# Substitutions in a helical minibinder against a DUF4832 domain-containing protein

This site on a DUF4832 domain-containing protein from Cystobacterineae posed a problem of mixed chemistry. Its strands exposed aliphatic and aromatic side chains among many acidic and polar ones, with loops alongside. A binder had to cover the nonpolar surface without stripping water from charged groups and leaving them unpaired.

Target sequence: MSKGYLVLFMDLPNGSLGAAFPPAGKGSVDLSNNFLGRQEIGYYEAELSPGTYARLKQLHGGIDFSALPVTTELPPDTKTVSVGESSDGEDIDTRTFPLHAVPDALEPLLNEMRKAAEHMLTRPLRVLRGEGAPTSPRFPLEKPVSFEVTLRNVGTQAIETENPFVPHAPDRTNLRLLVTKDKQPGQLREGDSLWMELGMENVHPPEGQKPPEGRRLTMKPGAELRFVVRKKMLSAPGPYRAALTYFTSRGERGLETMEGQLTLDLGRFEVVQSAPNAQP

Starting minibinder, 94 residues: MKPVFKHYMRMSKNMRIIVQLLRRLAKKGFISAKEAKDLILSNPDMTFEDVEKYLEELGDDSPEMQRVLRYVRAAREYAKTEPQRNVLKTYFGV

The two are predicted to dock like this:
């Protein structure tokens, strides 16, 4: 069991981080929901530097948690940090605080945990990285917009993940596309964005390639999965920006499965008013 | 260590909130501690929608259960649009 593990859960601006700090061996970070500045999800691990666990344990043991504010049922949109210890392996008892009201007594512990977690993030073990871009800077109004997407296993172990070419649910893939008007001074954001679940007709293999088969794919270290997302959806000319969300759920195979949500910045493009079929 | 601890560390924030709610309900006697543990270990990917259905099926009309249900329903609605809001915040810097 995980006796003596110290744990950290921390909300990030656009995602979340979980970290574990064992009495001996490697510490770990799990990113199950990325932030756009880091287009990666998965599992990272690294050896703790000498003395790190002992210092974390000393800091944790020096905190009188019974003297700290009790937080219950925070509003759902509250960003939080949680710290705790897995003393018996059956329960992981954490204390949760809003990020805007972290008790001063916790700051030394959180700072050391964050430093160790940041180091672990430099050591991907089972990590899916994504990138994408529009296939053109401009699309005619009546034509589909399209994006090239690459997912890559940047870790050192094989991963199992969901196949975007196979239905995730009836008539839907595990992909969602967000398209919004690009930001302009004074422009309201809502009302100009579309969030759509993509069907199989919207997901294509690279030219000349067959899509991989099976609900789940095994990706060895360095393996890439490439696809094109194509959707006819925009009704007005102008500048746009897009993002793609790739969902993957836990499997039951012997390989460590990817689980979570990977959101990719697909970048900017323009939709232009078409001329009649006279353009050269 | 691996089964229970691994499931916990891979839980989403939403699942961790659900775990806290279920444990609180067990401490207050609305469900047994065994039932709460079994749910958590058997369903590492519960959604607020799943929890809402479970709590509704208990049929407990007490004021505290109704308050928990209101919270779960609000959390369910927030979760539906959180990915969109996070992307928009990043693009527009809010």
């Amino acid at each position: 069991m995980s006796k003596g593990y110290l744990v950290l859960f921390m909300d990030l601006p656009n995602g979340s981080l979980g970290a574990a700090f064992p009495p001996a061996g490697k510490g770990s970070v799990d990113l199950s929901n990325n932030f756009l500045g880091r287009q990666e999800i998965g599992y990272y691990e690294a050896e703790l530097s000498p003395g790190t666990y002992a210092r974390l344990k000393q800091l944790h043991g020096g905190i009188d948690f019974s003297a700290l504010p009790v937080t219950t049922e925070l509003p759902p949109d509250t960003k939080t940090v949680s710290v705790g210890e897995s003393s018996d392996g059956e329960d992981i008892d954490t204390r949760t605080f809003p990020l805007h009201a972290v008790p001063d007594a916790l700051e030394p512990l959180l700072n050391e945990m964050r430093k160790a977690a940041e180091h672990m993030l430099t050591r991907p073990l089972r990590v899916l990285r994504g990138e994408g871009a529009p296939t053109s800077p401009r699309f005619p109004l009546e034509k589909p917009v399209s994006f090239e997407v690459t997912l890559r296993n940047v870790g050192t172990q094989a991963i199992e993940t969901e196949n975007p070419f196979v239905p995730h649910a009836p008539d839907r893939t595990n992909l969602r596309l967000l398209v919004t008007k690009d930001k302009q001074p004074g422009q309201l954001r809502e009302g100009d964005s579309l969030w759509m679940e993509l069907g199989m007709e919207n997901v294509h293999p690279p030219e000349g390639q067959k899509p991989p088969e099976g609900r789940r794919l095994t990706m060895k270290p360095g393996a890439e999965l490439r696809f094109v997302v194509r959707k006819k959806m925009l009704s007005a000319p102008g500048p746009y920006r897009a993002a793609l969300t790739y969902f993957t759920s836990r499997g039951e195979r012997g390989l460590e499965t990817m689980e979570g949500q990977l959101t990719l910045d697909l970048g900017r493009f323009e939709v232009v008013q078409s001329a009649p079929n006279a353009q050269p | 260590m691996k089964p229970v601890f691994k499931h916990y560390m891979r839980m989403s924030k939403n699942m961790r909130i659900i775990v806290q709610l279920l444990r609180r309900l067990a401490k207050k006697g609305f469900i047994s501690a065994k039932e709460a543990k079994d749910l958590i270990l058997s369903n590492p990917d519960m959604t607020f929608e799943d929890v809402e259905k479970y709590l509704e099926e208990l049929g407990d009309d007490s004021p505290e259960m109704q308050r928990v249900l209101r919270y779960v329903r609000a959390a369910r609605e927030y979760a539906k649009t959180e990915p969109q809001r996070n992307v928009l915040k990043t693009y527009f810097g809010v």

Every structure here was modeled, and every verdict on binding was predicted from the modeled interface rather than measured. Each design was made from the best one so far, the incumbent, and compared with it.

## 1. V87I

V87I, in binder helix 5, was predicted to be beneficial. Valine had rested against target L178 and A243; isoleucine kept both and also reached W195 and T263. The extra carbon probably filled this largely nonpolar strand surface more completely while preserving the branch near the backbone. This design became the incumbent.

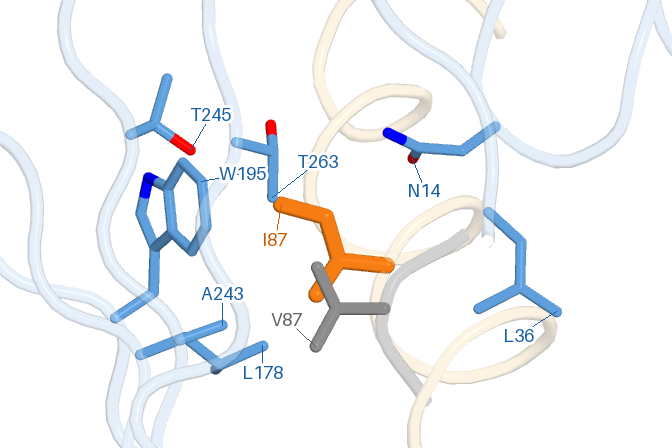
V87I among target L178, W195, A243 and T263, with the old side chain gray, the new one orange and target residues blue. The close-ups each come from a single predicted structure, whose polar contacts are dashed; only those that persist from model to model count as bonds in the text.

## 2. R10K

Predicted binding was reduced by R10K, in helix 1. Despite lying near target R250, the arginine had formed a salt bridge with E259 and hydrogen bonds to the backbone of G254, L255 and T257. Lysine left that target loop and paired with D30. A guanidinium can donate hydrogen bonds across a broader front than an amine, which may have mattered in this background. Binder R10 stayed.

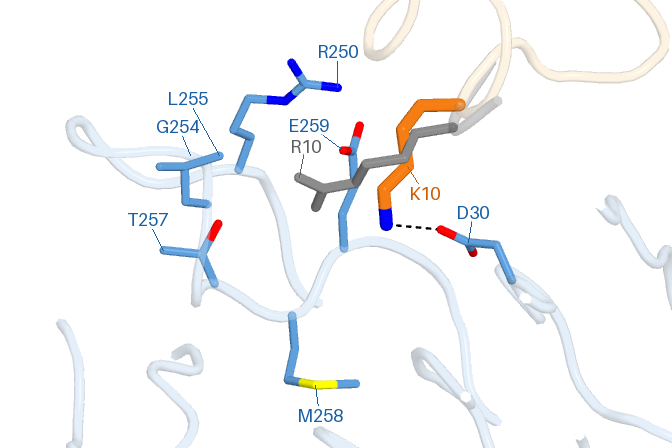
R10K with target D30, R250, G254, L255, T257 and E259.

## 3. R23M and N86F

Together, R23M in helix 2 and N86F in helix 5 were computed to be strongly unfavorable. Methionine gave up the arginine's salt bridge to target D91 and its hydrogen bond to the I92 backbone, finding no lasting partner. Phenylalanine settled against target P13 and N14, where asparagine had only grazed N14 and K79. The lost polar contacts were a plausible cost, but neither substitution was tested alone, and both were dropped.

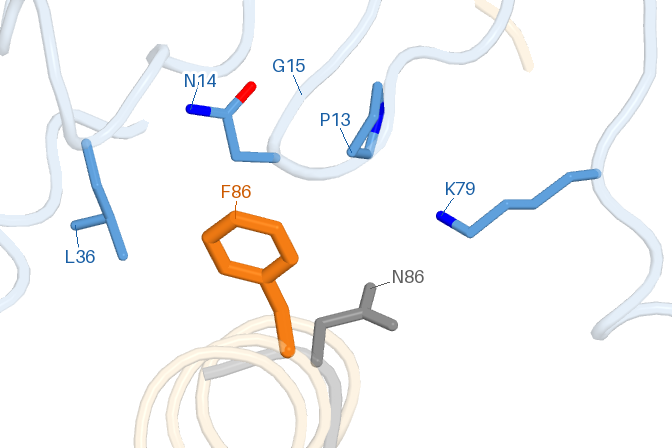
N86F beside target P13, N14 and K79.

## 4. R24M and Y71R

The pairing of R24M with Y71R was expected to reduce affinity sharply. In helix 2, methionine could not maintain the salt bridge to target E73. In helix 5, tyrosine had leaned on that same glutamate and hydrogen-bonded to the target's L74 backbone, whereas the new arginine bonded to the T72 backbone. Both substitutions thus disturbed the hold on one target loop, and their effects could not be separated. The incumbent stood.

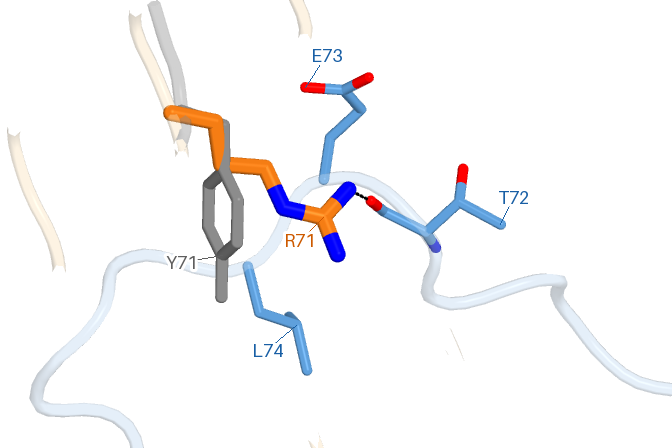
Y71R next to target T72, E73 and L74.

## 5. R10N and Y78H

R10N with Y78H was predicted to be deleterious. The short, neutral asparagine lost the arginine's links to target G254, L255, T257 and E259, and merely brushed D30. In helix 5, histidine lay against target P76 and D77 as tyrosine had. The contacts pointed toward binder position 10, although a cost from the smaller ring could not be excluded. Neither was kept.

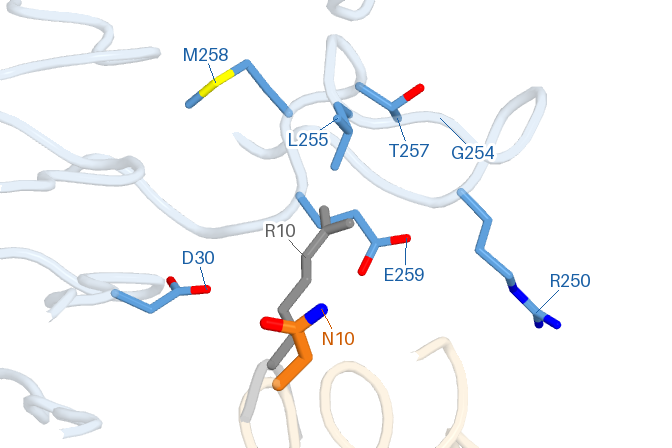
R10N with target D30, R250, L255, T257 and E259.

## 6. Y71F

On its own, Y71F was computed to be unfavorable. The ring still met target E73, but without its hydroxyl it could not hydrogen-bond to the L74 backbone. Because so little else differed, this suggested that the hydroxyl did useful work by satisfying an exposed backbone group in the loop. Tyrosine was retained.

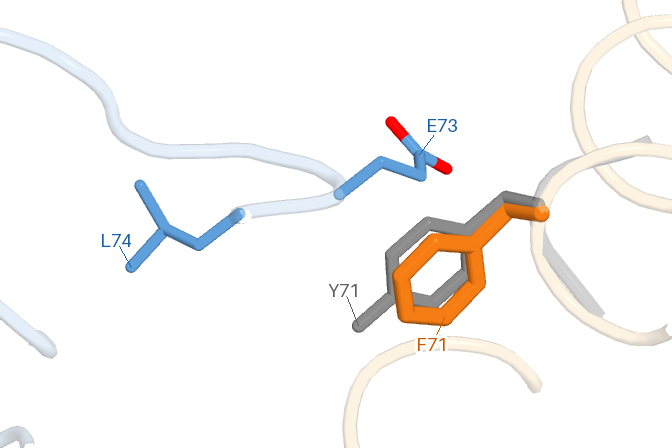
Y71F alongside target E73 and L74.

## 7. V68Y and Y71N

Combining V68Y and Y71N in helix 5 was predicted to be severely damaging. Binder V68 had only skimmed target E73, while Y71 had engaged both E73 and L74. The new design could not be placed reliably on the target, so there were no trustworthy new contacts to explain the result. It was set aside.

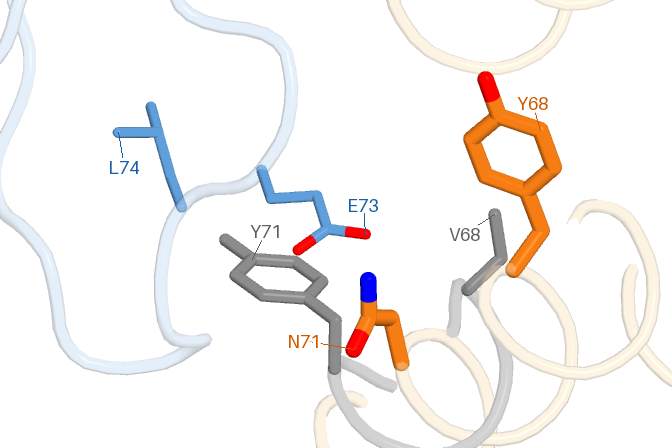
Y71N and V68Y near target E73 and L74.

## 8. L21I

Predicted binding was essentially unchanged by L21I, in helix 2. Leucine had made only glancing contact with target E73, and isoleucine made none that persisted. Moving the branch point presumably mattered little because this side chain contributed little to the interface. The incumbent kept its leucine.

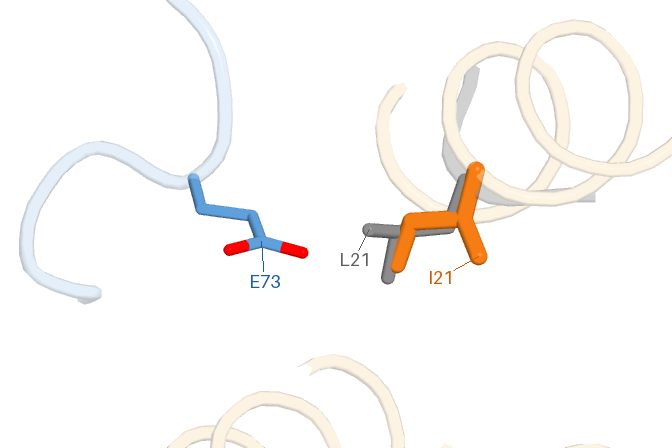
L21I near target E73.

## 9. I87L

I87L was expected to reduce affinity. Leucine held on to target L178 and T263 but lost W195 and A243, and nearby binder T90 came away from target L36. Since the isomers are the same size, shape was the likely distinction: valine and leucine each covered only part of the patch that isoleucine spanned. Isoleucine remained.

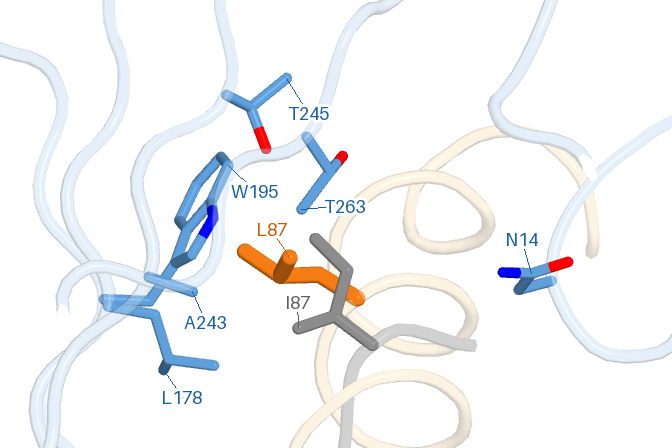
I87L among target L178, W195, A243 and T263.

## 10. M9L and R24H

Predicted binding was greatly reduced when M9L accompanied R24H. From helix 1, the flexible methionine had spread over target V7, F9, G18, A19 and A20, while the arginine had paired with target E73. No dependable bound arrangement emerged for the new design. A branched leucine might have fitted poorly, or histidine might have failed to replace the salt bridge, but the model could not say. Both were discarded.

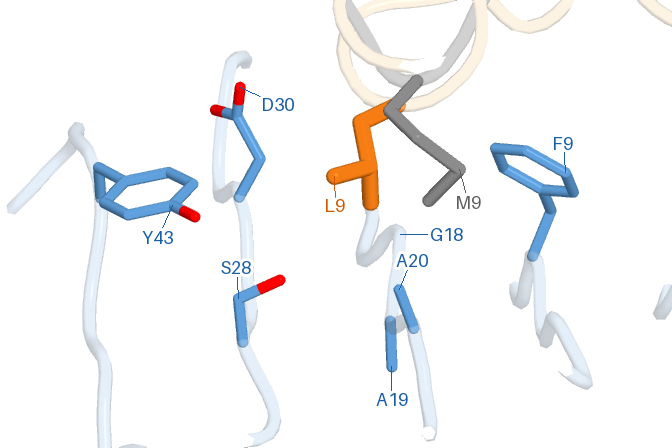
M9L with target F9, G18, A19 and A20.

## 11. R16L

R16L, in helix 2, was predicted to be strongly deleterious. Both side chains touched target F9, so the local contacts did not explain the size of the effect. Elsewhere, binder N86 gained a hydrogen bond to target K79, while binder M1, F5 and R10 lost interactions with target Y5, V7 and the L255 backbone, respectively. That hinted at a shift in how helix 1 sat. The arginine stayed.

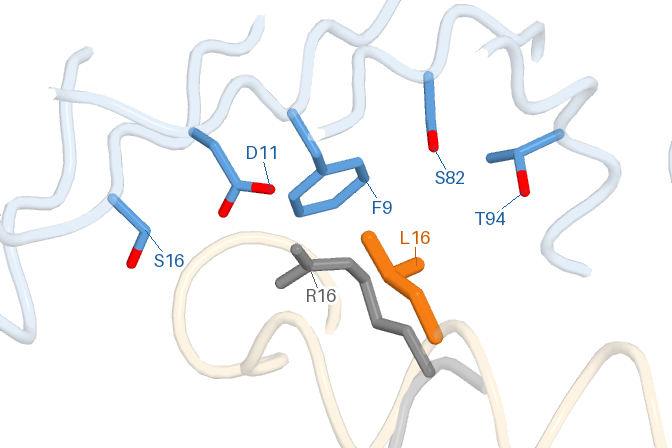
R16L beside target F9, D11 and T94.

## 12. F5L and P83V

F5L together with P83V was predicted to be advantageous. In helix 1, leucine kept target Y5 and I92 but surrendered the phenylalanine's contacts with V7, A20, S86 and G89, including a backbone hydrogen bond to G89. In helix 5, proline had scarcely reached target Q261, whereas valine lay against W195.

Better coverage of that tryptophan, perhaps helped by restoring a backbone NH to the helix, was a reasonable explanation, though neither substitution could be credited separately. Both passed into the new incumbent.

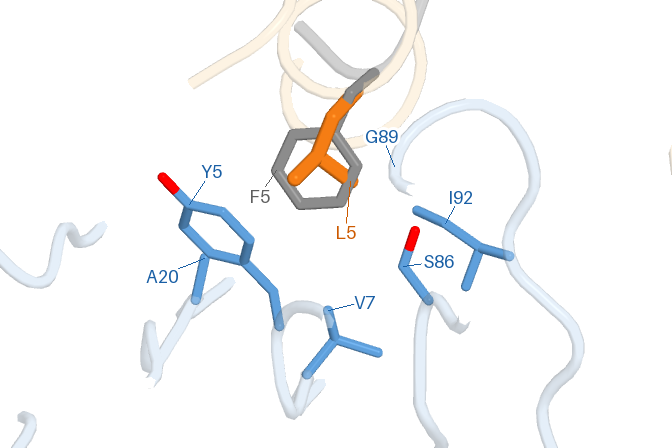
F5L among target Y5, V7, A20, S86, G89 and I92.

## 13. Y91F and F92Y

The exchange of aromatics in helix 5, Y91F with F92Y, was predicted to be neutral. Binder F91 stayed against target R241, A242, A243 and D265, but lost the F35 contact and the hydrogen bonds to D265 and the A242 backbone. Binder Y92 kept target T180 and L188 and now hydrogen-bonded to D182. Loss and gain may have canceled, or neither hydroxyl may have mattered much. The pair was not adopted.

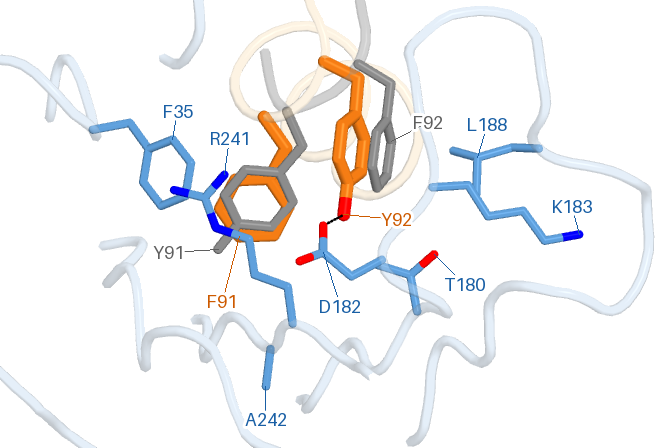
Y91F and F92Y with target F35, T180, D182, L188, R241 and A242.

## 14. R10K and R76K

R10K, this time with R76K, was predicted to be tolerated, with no clear gain. Binder position 76, in helix 5, had no stable target contact with either side chain. Binder K10 lost the salt bridge to target E259, but also the close approach to R250, and it kept L255 and the T257 backbone hydrogen bond. Unlike in design 2, lysine remained on the loop, which might explain the milder outcome, although the background also differed. The incumbent was unchanged.

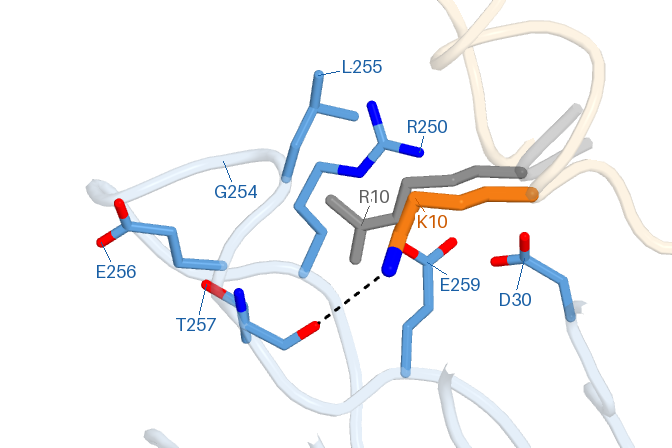
R10K near target R250, L255, T257 and E259.

## 15. I31E and K89E

I31E in helix 3 and K89E in helix 5 were together expected to enhance affinity greatly. Neither position made sustained contact with the target before or after, so direct contacts offered no explanation. Elsewhere, binder Y8 gained contact with target F9 and a hydrogen bond to T94, while binder V4, K13 and Q20 lost interactions with target E90, D11 and T96, respectively.

The added negative charge may have altered interactions within the binder, and hence its seating, but this was conjecture, and the share of each substitution was unknown. Both were carried forward.

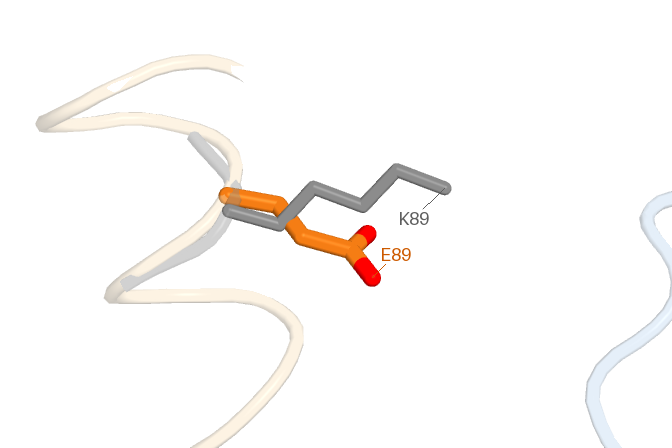
K89E, with no target residue close enough to be drawn.

## 16. V4M

V4M, in helix 1, left predicted binding about the same. Valine had sat at the fringe of target G89, E90 and I92, and the longer methionine lay against E90. A nonpolar contact with a charged side chain probably offered little, and valine was kept.

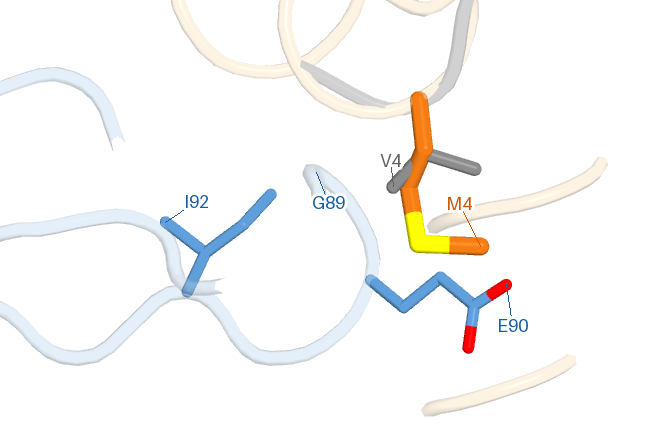
V4M beside target G89, E90 and I92.

## The best design and what the target favored

Design 15 was the best overall, carrying F5L, I31E, P83V, V87I and K89E. Its predicted binding was greatly improved over the start, and its interface was modeled with confidence.

Final sequence: MKPVLKHYMRMSKNMRIIVQLLRRLAKKGFESAKEAKDLILSNPDMTFEDVEKYLEELGDDSPEMQRVLRYVRAAREYAKTEVQRNILETYFGV

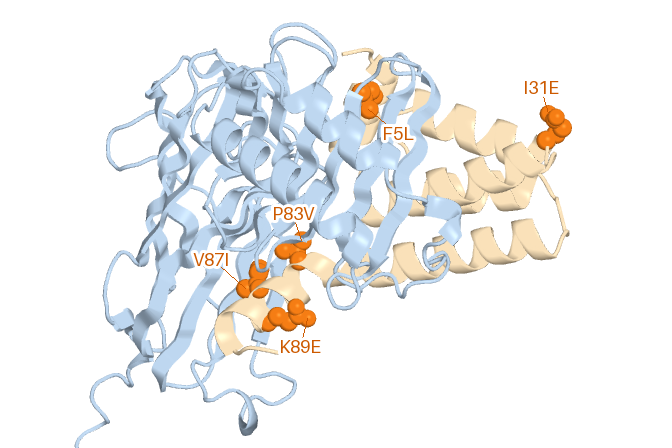
The final complex, with the target pale blue, the binder pale orange and side chains that differ from the start as orange spheres.

The predictions favored closely fitted nonpolar side chains over the target's strands. The clearest case was binder position 87, where isoleucine outdid valine and leucine across target L178, W195, A243 and T263. Binder L5 and V83 were favored as a pair. In the final model, binder M9 covered the patch around target F9, and the aromatics at 91 and 92, which tolerated being swapped, lay near target A243 and T180.

Among polar binder residues, the predictions favored arginine at 16 and tyrosine at 71, its hydroxyl reaching the target's L74 backbone. Position 10 suited a long cationic side chain on the loop around target T257, with arginine more dependable than lysine. Away from direct contact, glutamates at 31 and 89 were strongly favored together.

The single substitutions to avoid, by these predictions, were R16L above all, then Y71F, I87L and, in one background, R10K. Designs that replaced binder M9, or the arginines at 23 and 24, also fared very poorly, but always carried a second substitution, so keeping those residues was prudent rather than a demonstrated requirement.